Scientist: The target is phosphoribosyl-ATP pyrophosphatase from Parvibaculum lavamentivorans: MAADASQLDRLFEVIAARKGADAGSSYTAKLLAKGVPACAQKLGEEAVETVIAAVSGDGGGVVSESADLLYHWLVLMAASNTDPADVYAELERREGRSGLTEKAARGER

The starting nanobody is: EVQLAESGGGLVEPGGSLRLSCAASGRILDIKITGWGRQAPGKQRELVATIGRAGLINYVDSVKGRFTISRDNAKNTVYLQMNSLKPEDTAVYYCNAVLIVTFDHYLESWGQGTQVTVSS

Computed backbone of the complex, before any changes:
């Protein structure tokens, strides 16, 4: 089977399970133990690495830095007690479907 | 499994310059970040400059504007140009590399170090 976006949800479950685990044996546990500011800094660094790879025309670099970016984004989600599904729902809402539903709800009652 | 070899240290007067080199060999394709740390007498080792695989550069405030990190990918070599050197820059300087093994496990390698001494 080809890899798809469900990989993000599987990875998030592994990441979330590392909360409180031994920081000496898990880099994820170490990042989570450092807290939100440290997790956010790493995410920002990977975002810049992805941008540099892209503007340099390094297609392989875009893939590898994007994987690092997505991993650190999921770490930040776990550190912030935020479910990635809420982000997906917000993206769906911005496609217009949820906006029509919101207008109906506001205008209903 | 990355070997790091530093060179370029020495004795220099305040205000002087030195250029450090770090040649990497072994599993160099797995390197995510390279950089330079230093350890002054009686102090803990600190990273002072890093360069990411795509080119993102970071410096600690104490060297910003005076030190410049650069990389020659063809030679697998990272440089630290140190200008306007001060006595407080006296330390053993170590090359550093961080390798990704898995998303959850990174390996850190350090070279053997090169002495930089700044004194009048």
């Amino acid at each position: 089977m080809a890899a798809d976006a469900s990989q993000l949800d599987r990875l998030f479950e592994v990441i979330a399970a590392r909360k409180g685990a031994d920081a000496g044996s898990s880099y994820t546990a170490k990042l989570l133990a450092k807290g939100v500011p440290a997790c956010a800094q790493k995410l920002g660094e990977e975002a810049v690495e992805t941008v540099i790879a892209a503007v340099s025309g390094d297609g392989g670099g875009v893939v590898s830095e994007s994987a690092d970016l997505l991993y650190h984004w999921l770490v930040l989600m776990a550190a912030s007690n935020t479910d990635p599904a809420d982000v997906y729902a917000e993206l769906e809402r911005r496609e217009g479907r949820s906006g029509l539903t919101e207008k109906a709800a506001r205008g209903e009652r | 499994e990355v070997q790091l070899a530093e060179s370029g240290g020495g004795l220099v007067e305040p205000g002087g310059s030195l250029r450090l080199s770090c040649a990497a060999s072994g599993r160099i394709l797995d390197i995510k970040i390279t950089g330079w740390g230093r350890q002054a007498p009686g102090k803990q080792r600190e990273l002072v400059a890093t360069i990411g695989r795509a080119g993102l550069i970071n410096y600690v405030d104490s060297v910003k504007g005076r030190f410049t990190i650069s990389r020659d990918n063809a030679k697998n070599t990272v440089y630290l140009q140190m200008n306007s050197l001060k006595p407080e820059d006296t330390a053993v300087y170590y090359c550093n590399a961080v390798l990704i093994v898995t998303f959850d496990h990174y390996l850190e390698s350090w070279g053997q170090g090169t002495q930089v001494t700044v004194s009048s």

Colleague: All the structures and binding outcomes here are computed predictions, not laboratory measurements.

Scientist: Numbering each chain sequentially, take the binder's Gly55 to Leu, in CDR2. Is that mutant a stronger or weaker binder than its parent, the starting design?

Colleague: Far weaker, by prediction. Gly55 hydrogen-bonds through its backbone to the target's Glu49, and with Leu no reliable bound arrangement emerges. Glycine may permit a backbone shape or close approach that leucine cannot.

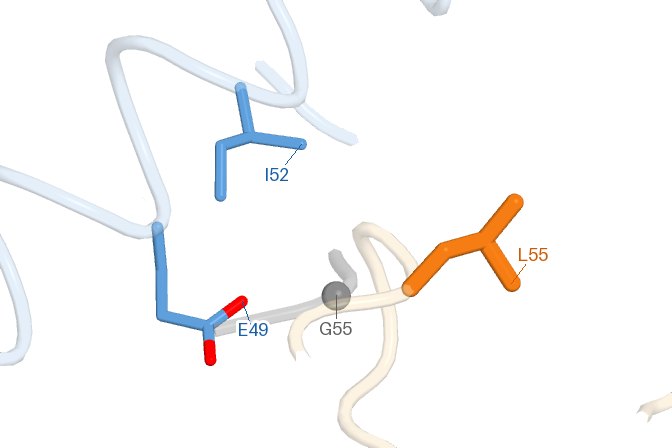
Gly55 to Leu near target Glu49 and Ile52, with the old residue gray, the new one orange and the target's residues blue. In every panel, a dashed line is a polar contact in that particular model; the text follows the consensus of the predictions, so the two can differ.

Scientist: Does Leu107 to Glu, in CDR3, make this a weaker binder?

Colleague: No, predicted binding is essentially unchanged. Neither residue keeps a lasting contact with the target, which probably explains why the added charge is tolerated. The parent keeps Leu107.

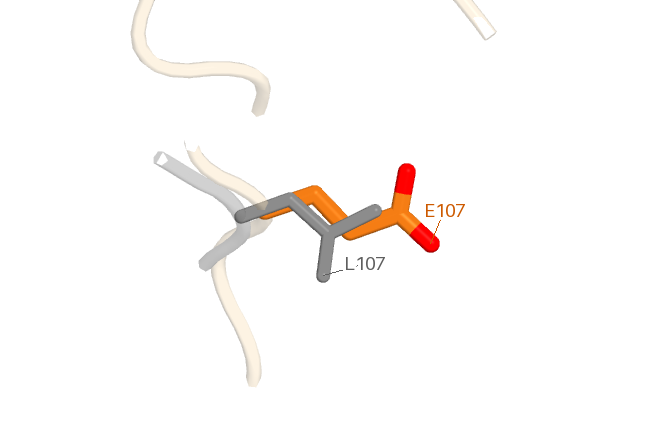
Leu107 to Glu, with no target residue near enough to draw.

Scientist: Would Leu56 to Thr, in CDR2, compromise the binder's hold?

Colleague: Yes, it is predicted to do so severely. Leu56 rests against Glu45, Val48 and Glu49 on a target helix, and its backbone hydrogen-bonds to Glu49. The mutant cannot be placed with confidence. Threonine, shorter and more polar, probably cannot cover that surface.

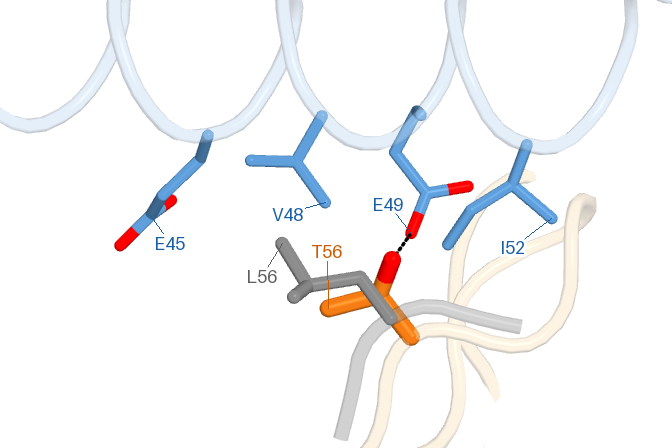
Leu56 to Thr beside target Glu45, Val48, Glu49 and Ile52.

Scientist: What happens to binding if we go with Lys32 to Tyr, in CDR1?

Colleague: It is expected to get much weaker. Lys32 forms salt bridges with the target's Glu46, Glu65 and Asp68, while the mutant has no dependable binding mode. A bulky, neutral ring is presumably a poor substitute for a positive charge among those carboxylates.

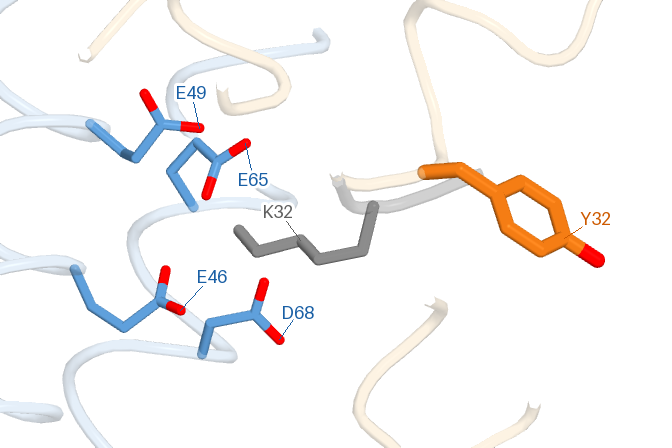
Lys32 to Tyr, laid onto the parent's pose, with target Glu46, Glu49, Glu65 and Asp68.

Scientist: Tell me whether binding rises after Asn58 to Met, in CDR2.

Colleague: No, computed binding stays about flat. Asn58 only grazes the target's Glu45, and Met settles against it more fully. That extra contact apparently adds little, so Asn58 stays.

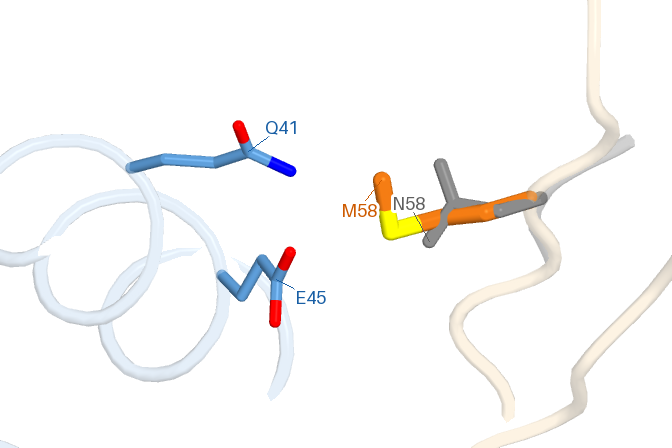
Asn58 to Met near target Gln41 and Glu45.

Scientist: Is the Arg53 to Asp mutant, also in CDR2, stronger or weaker than the parent?

Colleague: Much weaker, as modelled. Arg53 makes a salt bridge to the target's Glu65 and a backbone hydrogen bond to its Glu49. With Asp, the binder's placement becomes uncertain. Reversing the charge likely turns attraction to this acidic patch into repulsion.

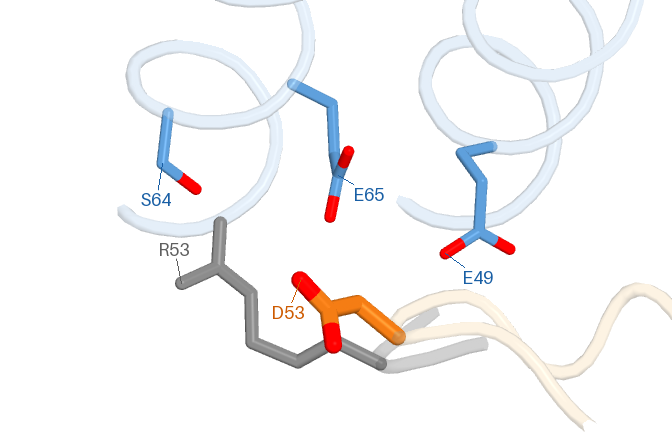
Arg53 to Asp, laid onto the parent's pose, with target Glu49, Ser64 and Glu65.

Scientist: Does Asp104 to Met, in CDR3, weaken binding?

Colleague: Yes, the predicted loss is large. Asp104 forms a salt bridge with the target's Arg18, lies against its Ser26, and hydrogen-bonds to Ser26, Thr28 and the backbone of Tyr27 and Thr28. The mutant yields no convincing complex. This site is rich in hydrogen-bond donors, which probably suit a compact carboxylate far better than a greasy side chain.

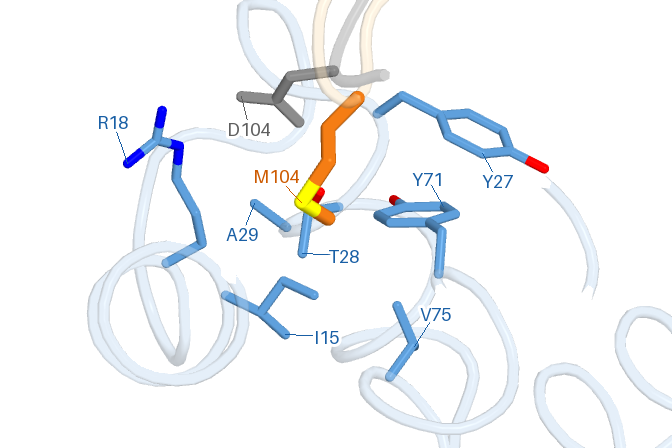
Asp104 to Met, laid onto the parent's pose, with target residues including Arg18, Tyr27 and Thr28.

Scientist: Would Tyr106 to Phe, in the same loop, loosen the hold?

Colleague: Yes, a looser hold is predicted. Both rings lean on the target's Tyr27, so the contacts don't explain the drop. The swap removes only a hydroxyl, hinting that a polar tip is useful here.

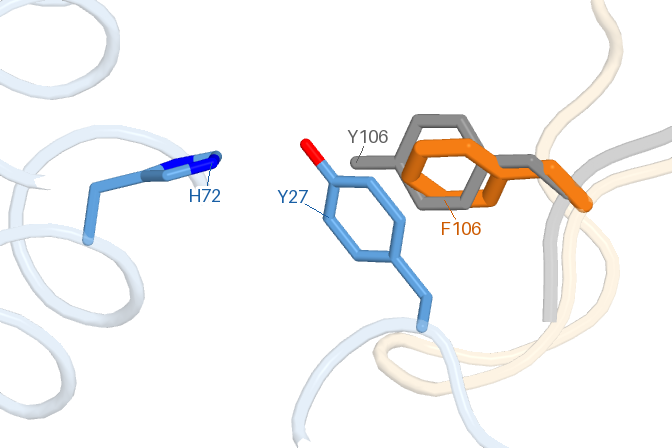
Tyr106 to Phe beside target Tyr27 and His72.

Scientist: What happens with Phe103 to Pro, also in CDR3?

Colleague: Modelled binding gets weaker. Phe103 nestles against the target's Leu11, Val14 and Tyr71, whereas Pro merely brushes Leu11 and Tyr71. Elsewhere, the binder's Arg53 loses its salt bridge to target Glu65, and its Asp104 lets go of target Ser26. New contacts appear too: binder Lys32 and Asp104 press against target Asp68 and Val14 respectively, and binder Tyr106 hydrogen-bonds to that Asp68. These apparently cannot make up for the losses.

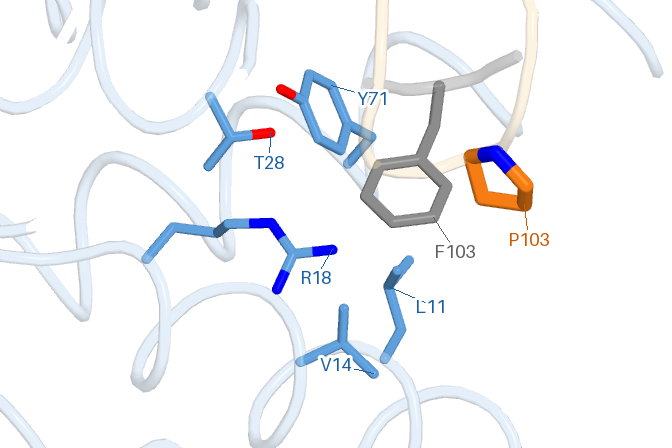
Phe103 to Pro among target residues including Leu11, Val14 and Tyr71.

Scientist: Does binding rise after Thr34 to Met, in CDR1?

Colleague: No, it is predicted to stay roughly level. Neither side chain engages the target consistently, so the extra length seems to have nothing to act on. The parent is still the starting design.

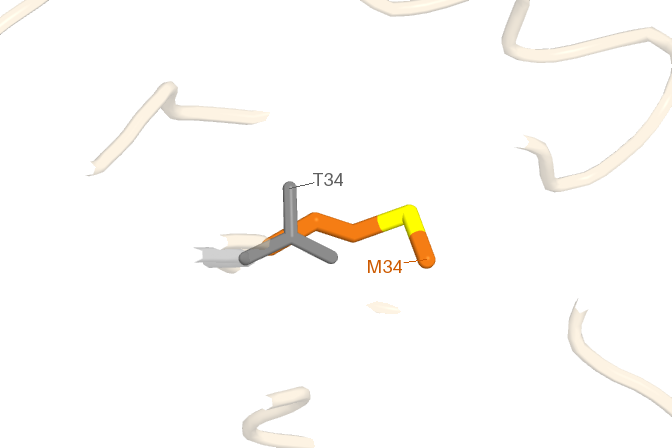
Thr34 to Met, with no target residue close enough to show.

Scientist: Is the Gly52 to Phe mutant, in CDR2, a stronger or weaker binder than the parent?

Colleague: Stronger, by prediction. Gly52 hardly reaches the target's Glu49, while Phe lies against both Glu45 and Glu49. Glutamate has a hydrocarbon stem beneath its charged tip, and the ring plausibly fills empty space over those stems. This mutant becomes the parent.

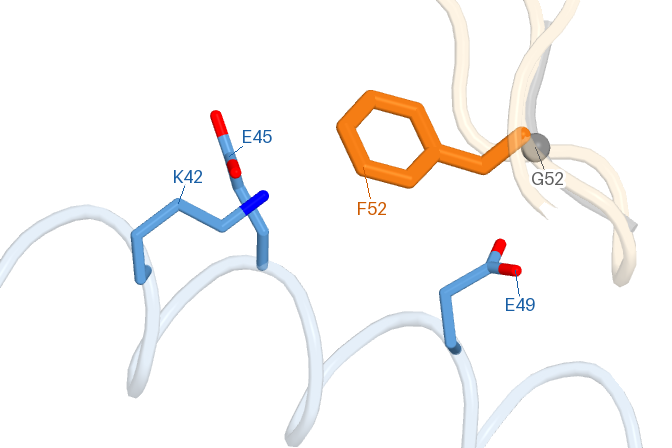
Gly52 to Phe beside target Lys42, Glu45 and Glu49.

Scientist: Does Leu56 to Arg make this new parent a weaker binder?

Colleague: Yes, far weaker in the prediction. Leucine's fit against the target's Glu45, Val48 and Glu49 gives way to an uncertain placement. A positive charge might seem attractive near glutamates, but this spot probably needs a particular nonpolar shape against Val48.

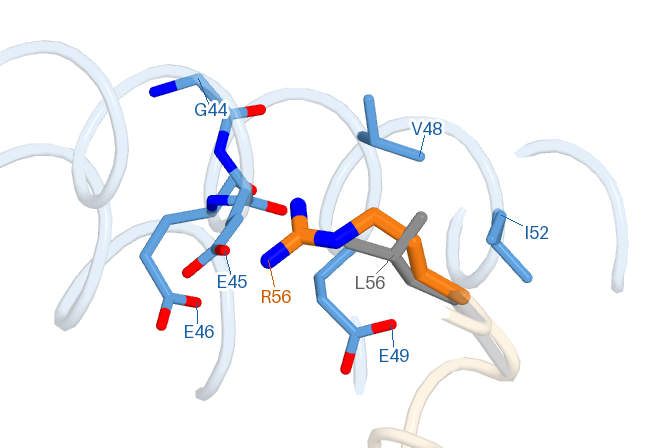
Leu56 to Arg, laid onto the parent's pose, with target residues including Glu45, Val48 and Glu49.

Scientist: Would Ala54 to Thr, in CDR2, compromise the hold?

Colleague: Yes, it is expected to suffer badly. Ala54 tucks against the target's Glu49, Ile52 and Glu65, with a backbone hydrogen bond to Glu49. No trustworthy complex emerges with Thr. A space that fits a methyl group may be too tight for a branched side chain.

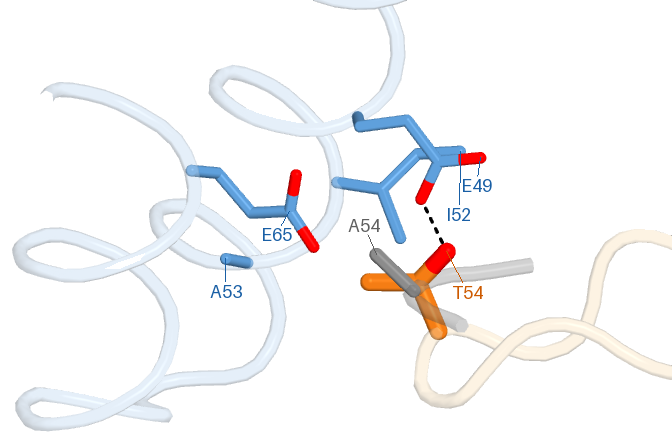
Ala54 to Thr among target Glu49, Ile52, Ala53 and Glu65.

Scientist: What happens to binding if we go with Phe103 to Ser?

Colleague: Predicted binding gets much weaker. Ser still touches the target's Tyr71 and adds a backbone hydrogen bond to it, but no longer reaches Leu11 or Val14. The binder's Asp104 also loses a hydrogen bond to the backbone of target Tyr27. As with Pro, the likely problem is that a small residue leaves the hydrophobic patch uncovered.

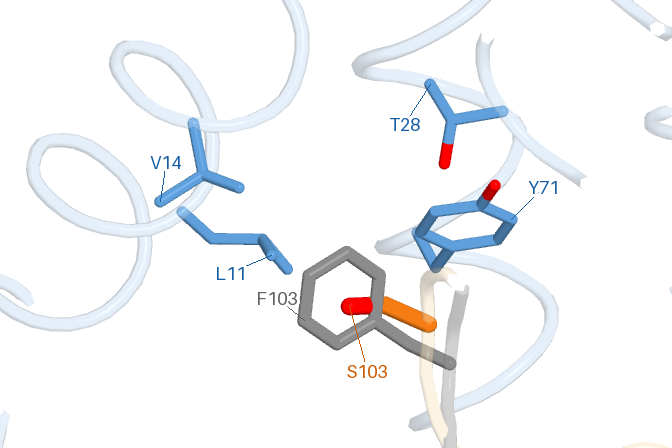
Phe103 to Ser near target Leu11, Val14, Thr28 and Tyr71.

Scientist: Tell me whether binding rises after Leu56 to Ile.

Colleague: No, computed binding falls steeply. Where Leu fits along the target's Glu45, Val48 and Glu49, Ile leaves the binder without a well-defined position. The two match in size and are both nonpolar, but Ile, like Thr, branches next to the backbone. Together with the Arg result, that suggests leucine's shape is what matters.

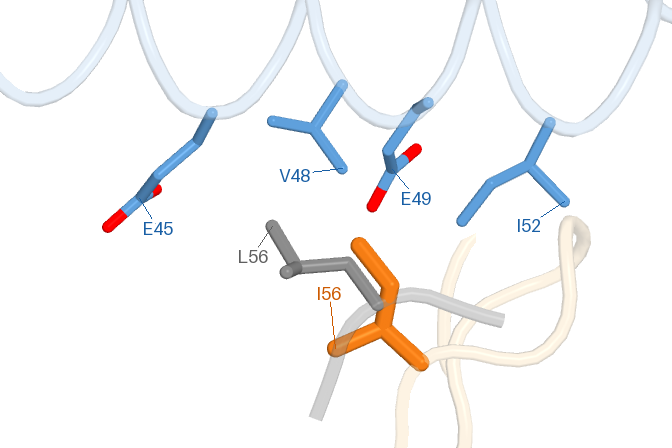
Leu56 to Ile beside target Glu45, Val48, Glu49 and Ile52.

Scientist: Is the Tyr106 to Arg mutant stronger or weaker than the parent?

Colleague: It is predicted to be stronger, and the swap is kept. Arg rests on the target's Tyr27 just as Tyr did, so the contacts alone don't show why. Its flat, charged end may interact well with that ring, and may feel the pull of the target's nearby Asp68. A preference for a polar tip would also fit the loss with Phe.

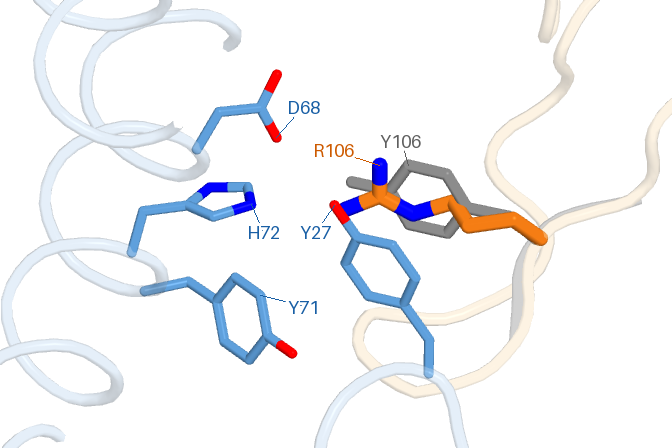
Tyr106 to Arg near target Tyr27, Asp68, Tyr71 and His72.

Scientist: Which design is best overall?

Colleague: The one carrying Gly52 to Phe and Tyr106 to Arg. It is predicted to bind far better than the start, with a confidently modelled interface.

Its sequence is: EVQLAESGGGLVEPGGSLRLSCAASGRILDIKITGWGRQAPGKQRELVATIFRAGLINYVDSVKGRFTISRDNAKNTVYLQMNSLKPEDTAVYYCNAVLIVTFDHRLESWGQGTQVTVSS

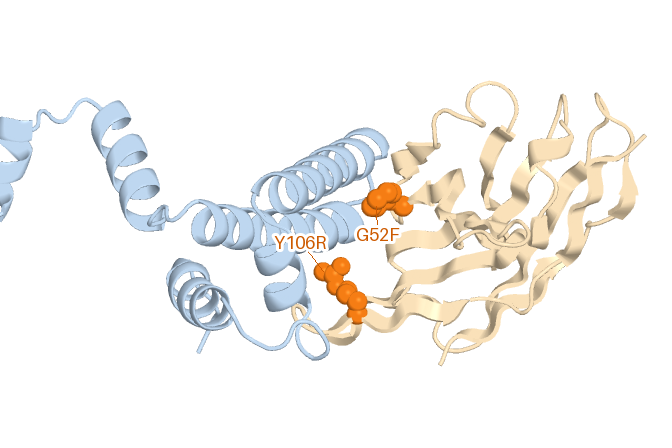
The whole final complex, with the target pale blue, the binder pale orange, and the side chains from Gly52 to Phe and Tyr106 to Arg as orange spheres.

Scientist: So what does this target want from a binder?

Colleague: The predictions favor positive side chains at binder positions 32 and 53, facing the acidic patch around the target's Glu65 and Asp68. They favor a CDR2 whose backbone, from 53 to 56, hydrogen-bonds to target Glu49, with Ala54 and Gly55 kept small and with Phe52 and Leu56 lying against the helix. In CDR3, they favor the large ring of Phe103 over target Leu11, Val14 and Tyr71, the carboxylate of Asp104 at target Arg18 and Ser26 to Thr28, and Arg106 against target Tyr27.

They argue against removing or reversing the binder's charges at 32, 53 and 104, enlarging 54 or 55, shrinking 103, dropping the polar tip at 106, or replacing Leu56, even with Ile. The swaps at binder positions 34, 58 and 107, which have little or no target contact in the parent, make little predicted difference.